# Tuning a nanobody against an ASCH domain protein

A phenylalanine sat in the middle of this binding site, on a target strand whose backbone was available for hydrogen bonding. The target was an ASCH domain-containing protein from Alphaproteobacteria, and the binder was a 122-residue nanobody. All structures and binding effects here were computed rather than measured, so read them as predictions.

Target sequence: MPTAAAPTHPAALGAFWRAVQAARPDFVIPARFAVRCIGTSPEMNTIILDLIANGQKVGTFPLPLQLERLGEPLPQPGDLTAHVRLDGTPRLLVRTTAVEQVAFKDITEKHTAIDGPTVRPLDVWRKIHIPYYTNMMAGYGLSFTEDIPLCVEHFECLYVAP

Starting nanobody: QVQLVESGGGSVQPGGSLRLSCVVSGYTKSIYDRGWFRQVPGKGLEWVSGIDWSDGSTYYADSVKGRFTISQDNAKNTVYLQMNSLKPEDTAMYYCAALLLSPFENRSVMYWGKGTQVTVSS

Here is the predicted structure of the unmutated complex.
């Protein structure tokens, strides 16, 4: 069942890891890593990846409820994620550096500081994320409430593909 | 949590054969694409072979086509790699991998085993 983005072919992930290890010979193959296509359009995907690559976005806000439904563990420091373009091509490698659980209603600008500069004001962050979580939760037959827990996940970009 | 455990590695002379196995466990939902990668110490990771989750189609890197065969036994949650006509350049740590796809969120997770060593030498 395809989404808006194509799944990344395993050969492309292998080529990506080869390039990572060539640039960073100390890197070893992790037991697991996530592959994500972030953003709802090609334009947003490009903007978000550029913000991560230049260090302006240094975190994200996963929903534990979604991870539970997918059968995925909560993020932990040391976790690796490959971020891909909409066509499935891997572009970035990030590493999770810290994680905190915070209820949606308790998110402040201290937490949103990890997002891109134009998203950091709390009213802007909420304007973007309430519809995002509402739509996501509706796909599981659930209603958004301000009490839902979020992860405040900090990460650092380790590698940018050419 | 998904875990992959490889076995069947070992030492063999050129021209020999080995069969690798990878047992998937961890009480998760369906595992989608499954496959094999390999890595020579000091060199990069190379994709070797895979099975497409949707139709069971098999794929191979050019370097192993005609010599290696990937297969699976879903009843045993096991993926196999039959390696024939082995060459010294096939010497590597072989890793089983599984890519779990999410149809709703453009999200997947790659899981790796710890690897099994294959050594091809006289």
């Amino acid at each position: 069942m395809p989404t808006a983005a194509a799944p990344t072919h395993p050969a492309a992930l292998g080529a990506f890891w080869r390039a990572v290890q060539a640039a960073r010979p100390d890197f070893v193959i992790p037991a697991r890593f996530a592959v994500r296509c972030i953003g709802t359009s090609p334009e947003m995907n490009t903007i978000i990846l550029d913000l991560i690559a230049n260090g302006q976005k240094v975190g994200t806000f996963p929903l534990p409820l979604q991870l539970e439904r997918l059968g995925e563990p909560l993020p932990q420091p040391g976790d690796l994620t490959a971020h891909v373009r909409l066509d499935g091509t891997p572009r970035l490698l990030v590493r999770t550096t810290a994680v905190e659980q915070v209820a949606f209603k308790d998110i402040t600008e201290k937490h949103t500081a990890i997002d891109g500069p134009t998203v950091r004001p709390l009213d802007v962050w909420r304007k973007i994320h309430i519809p995002y979580y509402t739509n996501m939760m509706a796909g599981y037959g659930l209603s958004f409430t301000e009490d839902i827990p979020l992860c405040v996940e900090h990460f650092e970009c380790l590698y940018v593909a050419p | 949590q998904v875990q992959l455990v490889e076995s069947g590695g070992g030492s063999v002379q050129p021209g020999g054969s080995l069969r690798l196995s990878c047992v998937v466990s961890g009480y998760t939902k369906s595992i989608y694409d499954r496959g094999w990668f390999r890595q020579v110490p000091g060199k990069g990771l190379e994709w070797v072979s895979g099975i497409d989750w949707s139709d069971g189609s098999t794929y191979y890197a050019d370097s192993v086509k005609g010599r290696f065969t990937i297969s699976q036994d879903n009843a045993k949650n096991t993926v196999y790699l039959q390696m024939n006509s082995l060459k010294p350049e096939d010497t590597a740590m072989y890793y089983c991998a599984a890519l779990l796809l999410s149809p709703f969120e453009n999200r997947s997770v790659m899981y790796w085993g710890k690897g099994t060593q294959v050594t091809v030498s006289s």

Numbering runs sequentially along each chain, without an antibody scheme, and residues belong to the binder unless marked as the target's.

That phenylalanine was target Phe33. At the start, Asn106, Ser108 and Met110 of the CDR3 loop, followed by framework Trp112, paired backbone to backbone with target Cys37, Val35, Phe33 and Ala31, respectively. Framework Phe37, Leu45 and Trp47 lay against a neighboring target helix. A script chose the changes, and each step was compared with the working design, meaning the best one so far.

Step 1. L99Y put a tyrosine near the start of CDR3, where leucine had only grazed target Thr8 and Val35. In silico, the change lowered affinity, and it was dropped. The variant had no reliable bound pose. The larger ring may have been hard to accommodate in the loop as it then stood.

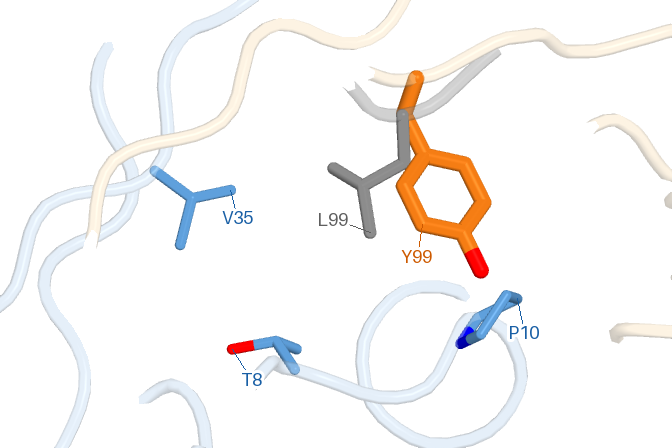
L99Y beside target Thr8, Pro10 and Val35, with the old side chain gray, the new one orange and target residues blue. Here and below, any dashes link polar atoms that lie close in one sampled model; the text counts only contacts that most of the models share.

Step 2. L100R replaced a CDR3 leucine that had no consistent partner on the target. With arginine present, the binder's hold was predicted to tighten, and this became the working design. Arg100 lay against target Glu72 and formed a salt bridge with it. A long, positive side chain probably turned an idle position into a useful one.

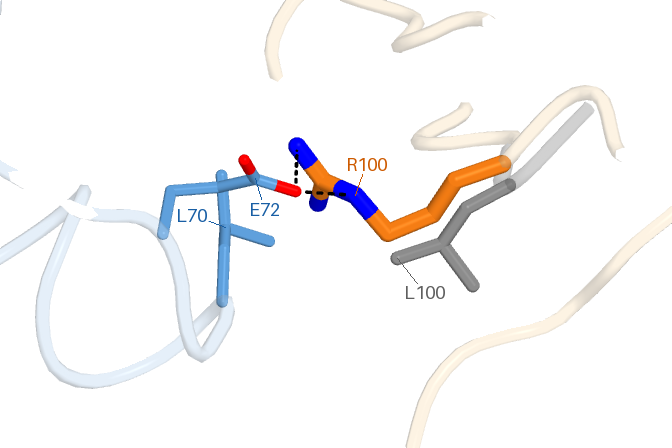
L100R with target Leu70 and Glu72.

Step 3. N106H changed the CDR3 asparagine that rested on target Cys37, paired with its backbone and hydrogen-bonded to the backbone of target Thr3. With histidine in place, predicted binding was far weaker than for the working design. No dependable pose emerged, but the ring may have been too bulky to stand in for a compact amide.

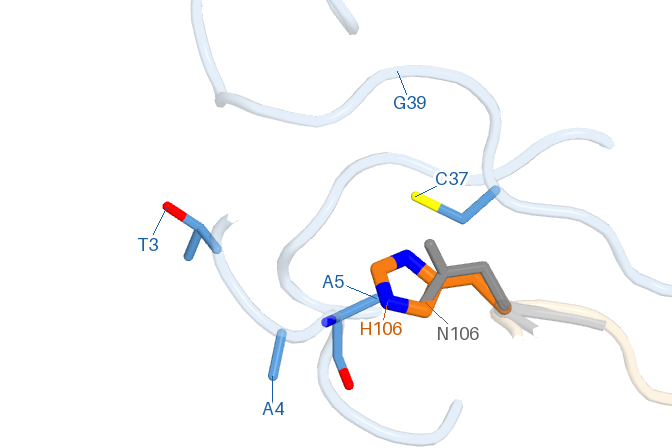
N106H near target Thr3, Ala5 and Cys37.

Step 4. N106I gave up the same asparagine, with its bonds to target Thr3 and Cys37, for a branched hydrocarbon. This seemed to diminish modeled affinity sharply, so Asn106 stayed. The binder's placement was again uncertain. Isoleucine cannot hydrogen-bond through its side chain, and the two replacements together suggested a need for both small size and polarity.

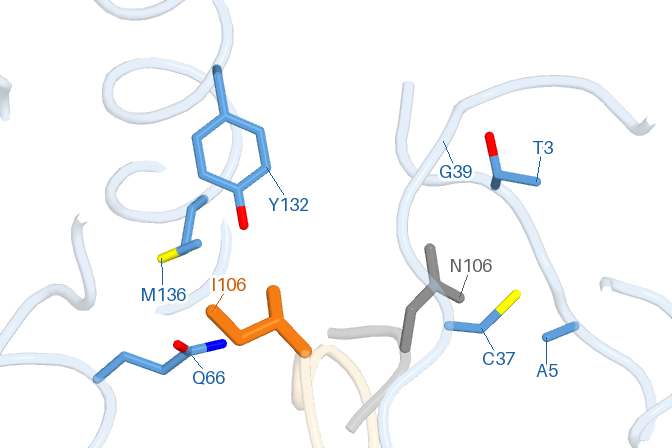
N106I laid onto the earlier design's pose, near target Thr3, Cys37, Gln66 and Tyr132.

Step 5. R100N+Y111K altered two CDR3 residues: the arginine bridging to target Glu72 and a tyrosine lying against target Arg32. In silico, the pair lowered affinity greatly and was discarded. There was no trustworthy pose to inspect. Losing the salt bridge or bringing lysine near a target arginine could each have hurt, and this step could not separate them.

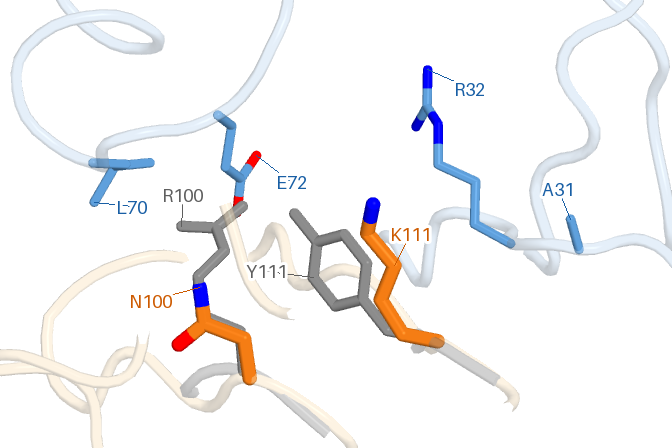
R100N+Y111K with target Ala31, Arg32, Leu70 and Glu72.

Step 6. S108L enlarged the CDR3 serine whose backbone paired with target Val35. With leucine there, the binder's hold was expected to loosen considerably, and serine was kept. The variant found no convincing position on the target. Backbone pairing draws two chains close, which may have left little room for a bigger side chain.

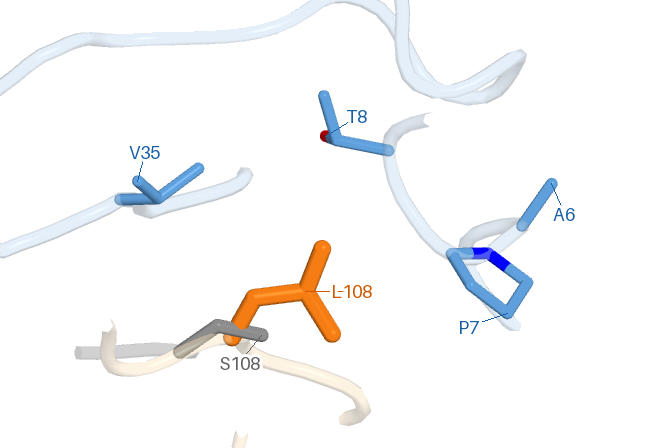
S108L near target Ala6, Pro7, Thr8 and Val35.

Step 7. M110V shortened the CDR3 methionine that touched target Leu13 and Phe33 and shared backbone hydrogen bonding with the latter. With valine in place, computed binding was far stronger, and the variant became the working design. Val110 kept both kinds of contact with target Phe33 but no longer reached target Leu13. Elsewhere, Gln39, Leu45 and Leu99 lost contacts with target Gln21, Ile29 and Leu13, respectively. Those losses did not explain the gain, though valine's preference for strand geometry may have steadied the pairing.

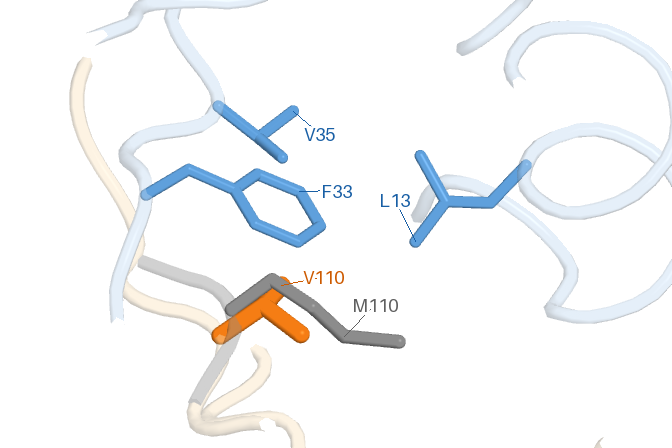
M110V with target Leu13, Phe33 and Val35.

Step 8. S108Y put an aromatic ring on the position where serine paired with target Val35. It appeared to diminish predicted affinity and was set aside. Tyr108 retained the backbone bond and added packing against target Val35, so the contacts offered no clear cause. As with leucine, extra bulk may have strained the loop.

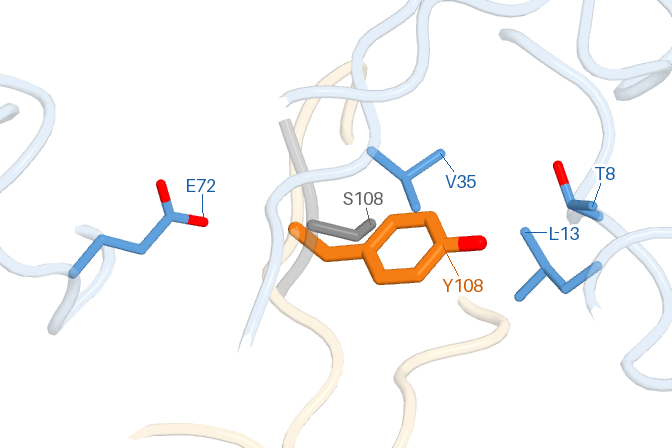
S108Y among target Thr8, Leu13, Val35 and Glu72.

Step 9. Y111E swapped the tyrosine resting on target Arg32 for an acid. In silico, affinity fell steeply, and the tyrosine stayed. Glutamate might look like a natural partner for arginine, but no reliable complex formed in the model. The broad face of the ring probably mattered more than an opposite charge.

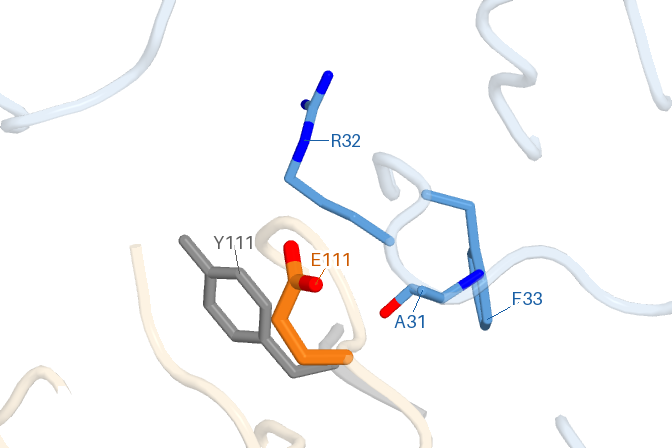
Y111E laid onto the earlier design's pose, beside target Ala31, Arg32 and Phe33.

Step 10. V109N+V110I changed adjacent CDR3 valines, the first touching target Arg32 and Glu72, the second paired with target Phe33. With both changes present, the hold was predicted to loosen greatly, and neither was kept. The pose was unresolved. Asparagine favors strands less than valine does, and isoleucine needs more room, so either could have disturbed the pairing.

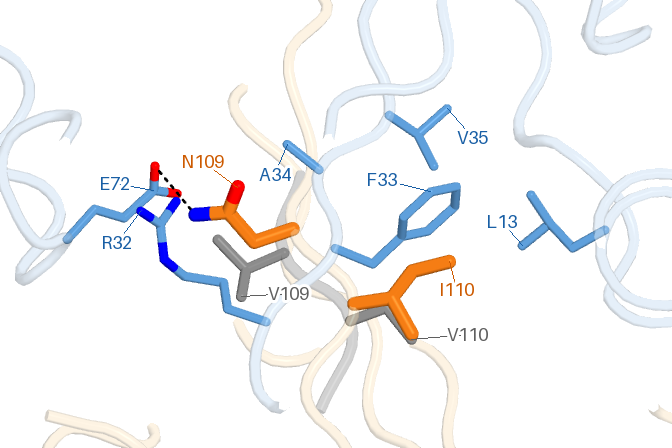
V109N+V110I with target Leu13, Arg32, Phe33 and Glu72.

Step 11. R100H+N106Y brought two rings into CDR3. In the working design, Arg100 now hydrogen-bonded to the backbone of target Leu70, while Asn106 bonded to target Gln66 and Tyr132 and still paired with target Cys37. With the pair in place, modeled binding was much weaker, and it was rejected. No clear pose emerged. The result fit the earlier sensitivity of position 106, although losing the arginine may also have contributed.

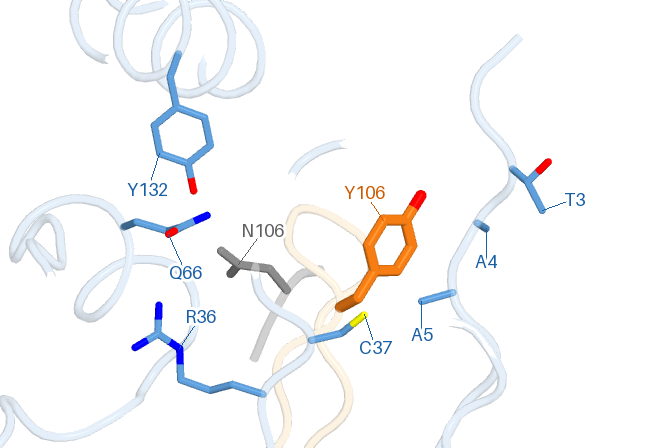
N106Y near target Arg36, Cys37, Gln66 and Tyr132.

Step 12. L99Y+R107D replaced a leucine that brushed target Pro10 and Leu13, along with a CDR3 arginine. That arginine touched target Leu67 and bridged to target Glu72, but also sat near the like charge of target Arg32. The pair seemed to enhance computed affinity and became the working design. Tyr99 settled on target Pro10, while Asp107 only skimmed target Leu70. Leu45, Leu101 and Ser108 gained packing on target Ile29, Leu13 and Val35, respectively. Relief of charge repulsion may have let the loop seat better. L99Y alone had hurt in an earlier background and R107D was never tried alone, so the credit belonged to the pair.

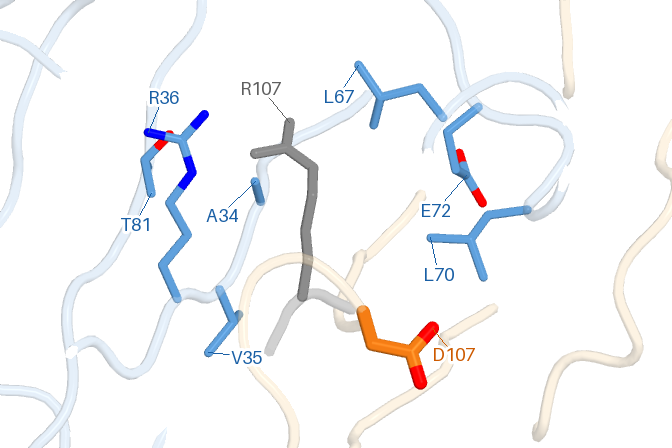
R107D near target Arg36, Leu67, Leu70 and Glu72.

Step 13. Y32S+S108R shrank a CDR1 tyrosine that hydrogen-bonded to target Glu72 and lengthened the serine nestled against target Val35. In silico, the combination cut affinity severely and was dropped. It gave no dependable pose. Arginine may have crowded position 108, as other large residues seemed to, but removing the tyrosine's bond was also a plausible cause.

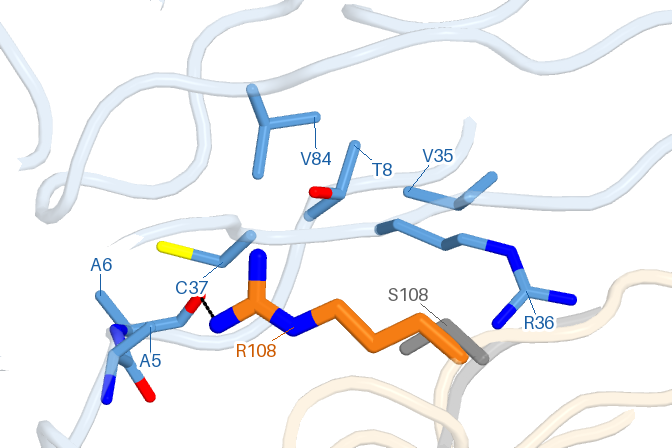
S108R near target Thr8, Val35, Arg36 and Cys37.

Step 14. E105R reversed the charge of a CDR3 glutamate that lay against target Cys37 and Ile38 and hydrogen-bonded to target Tyr132. With arginine present, the hold was expected to loosen, so Glu105 remained. Arg105 made only glancing contact with target Leu70 and Tyr140. The likely cost was the loss of a well-placed hydrogen bond acceptor and its packing.

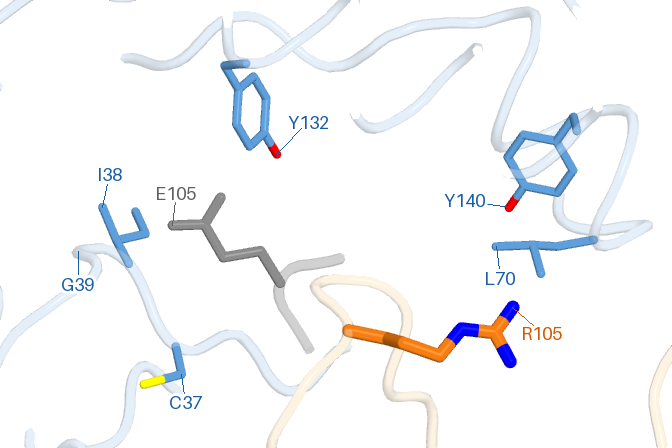
E105R with target Cys37, Ile38, Leu70, Tyr132 and Tyr140.

Step 15. Y99H+L101N made two CDR3 positions more polar. Tyr99 had rested on target Pro10, and Leu101 on target Pro10, Leu13 and Val35. With these changes in place, predicted binding was far weaker, and the working design stood. His99 shifted to target Thr8 and Asn101 to target Pro7. Asn106 and Asp107 picked up contacts, but Pro103 left target Ala5 and Ala6, and Ser30 lost its bond to target Leu70. The polar pair probably suited this hydrophobic patch poorly.

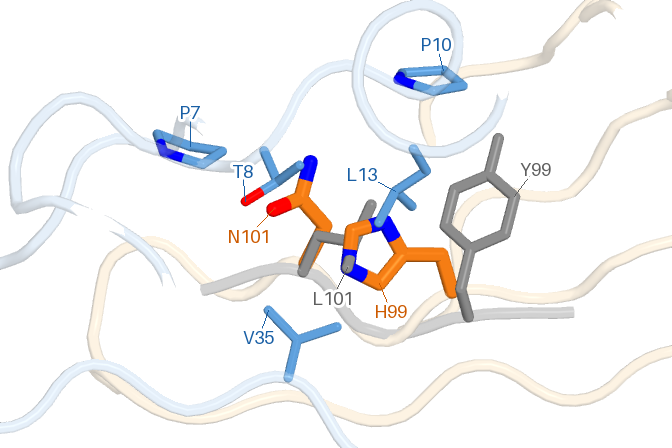
Y99H+L101N with target Pro7, Thr8, Pro10, Leu13 and Val35.

Step 16. Y111K, this time alone, replaced the tyrosine that lay on target Arg32 and by now also hydrogen-bonded to target Glu72. It seemed to diminish modeled affinity greatly and was not kept. Lys111 formed a salt bridge with target Glu72 but gave up the packing on target Arg32, and Ser30 again lost its bond to target Leu70. Since both charges had fared badly here, the aromatic ring was probably what counted.

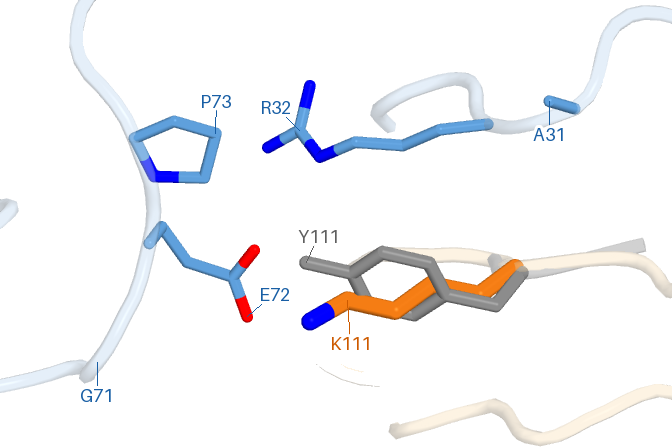
Y111K near target Arg32, Gly71, Glu72 and Pro73.

Step 17. L101A trimmed the leucine spanning target Pro10, Leu13 and Val35 to a methyl group. In silico, this lowered affinity sharply, and leucine was retained. Ala101 had no lasting target contact, and Pro103 and Ser108 lost packing too, although Asp107 gained some on target Arg36. This single change suggested that Leu101 both filled the hydrophobic patch and anchored the surrounding loop.

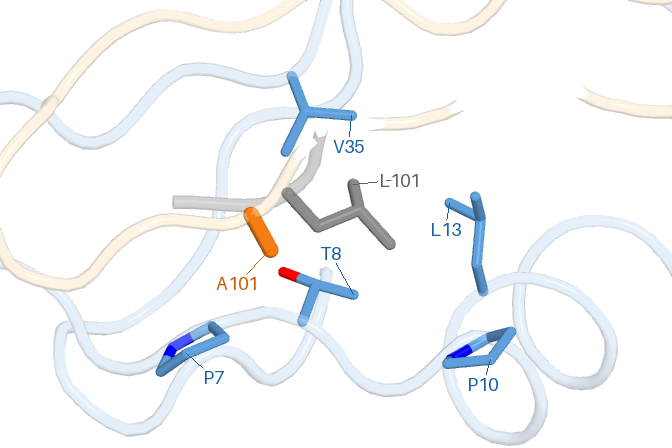
L101A beside target Pro10, Leu13 and Val35.

The best design overall came from step 12 and carried L99Y+L100R+R107D+M110V. It was predicted to bind far better than the starting nanobody, with a confidently modeled interface.

Final nanobody: QVQLVESGGGSVQPGGSLRLSCVVSGYTKSIYDRGWFRQVPGKGLEWVSGIDWSDGSTYYADSVKGRFTISQDNAKNTVYLQMNSLKPEDTAMYYCAAYRLSPFENDSVVYWGKGTQVTVSS

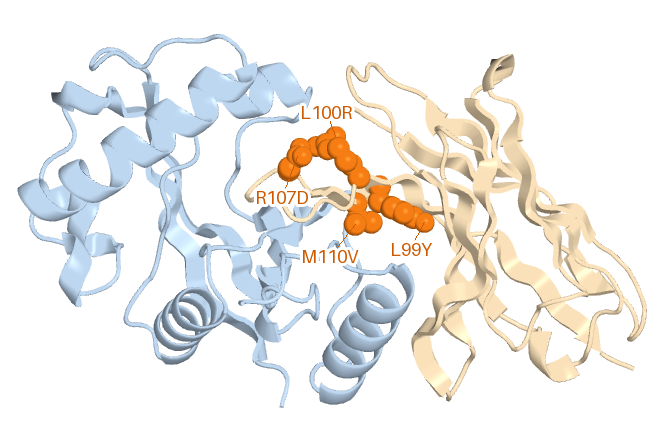
The final complex, with the target pale blue, the binder pale orange and side chains that differ from the start as orange spheres.

The predictions favored a binder that ran along the target strand, with Ser108, Val110 and Trp112 pairing to the backbones of target Val35, Phe33 and Ala31. Small serine was preferred at 108, and valine over methionine at 110. Beside that strand, position 101 needed a substantial hydrophobic side chain to cover target Pro10, Leu13 and Val35, while Tyr99, Phe37 and Trp47 also gathered around target Pro10.

On the polar side, the favored design met target Glu72 with Arg100, Tyr32 and Tyr111, the last also laying its ring on target Arg32. Glu105 and a compact Asn106 hydrogen-bonded to target Tyr132, and Asp107 was favored in company with Tyr99. The predictions argued against bulk at 108, rings or hydrophobic groups at 106, arginine at 105, a shortened side chain at 101, and trading the ring at 111 for either charge, even when that offered a salt bridge.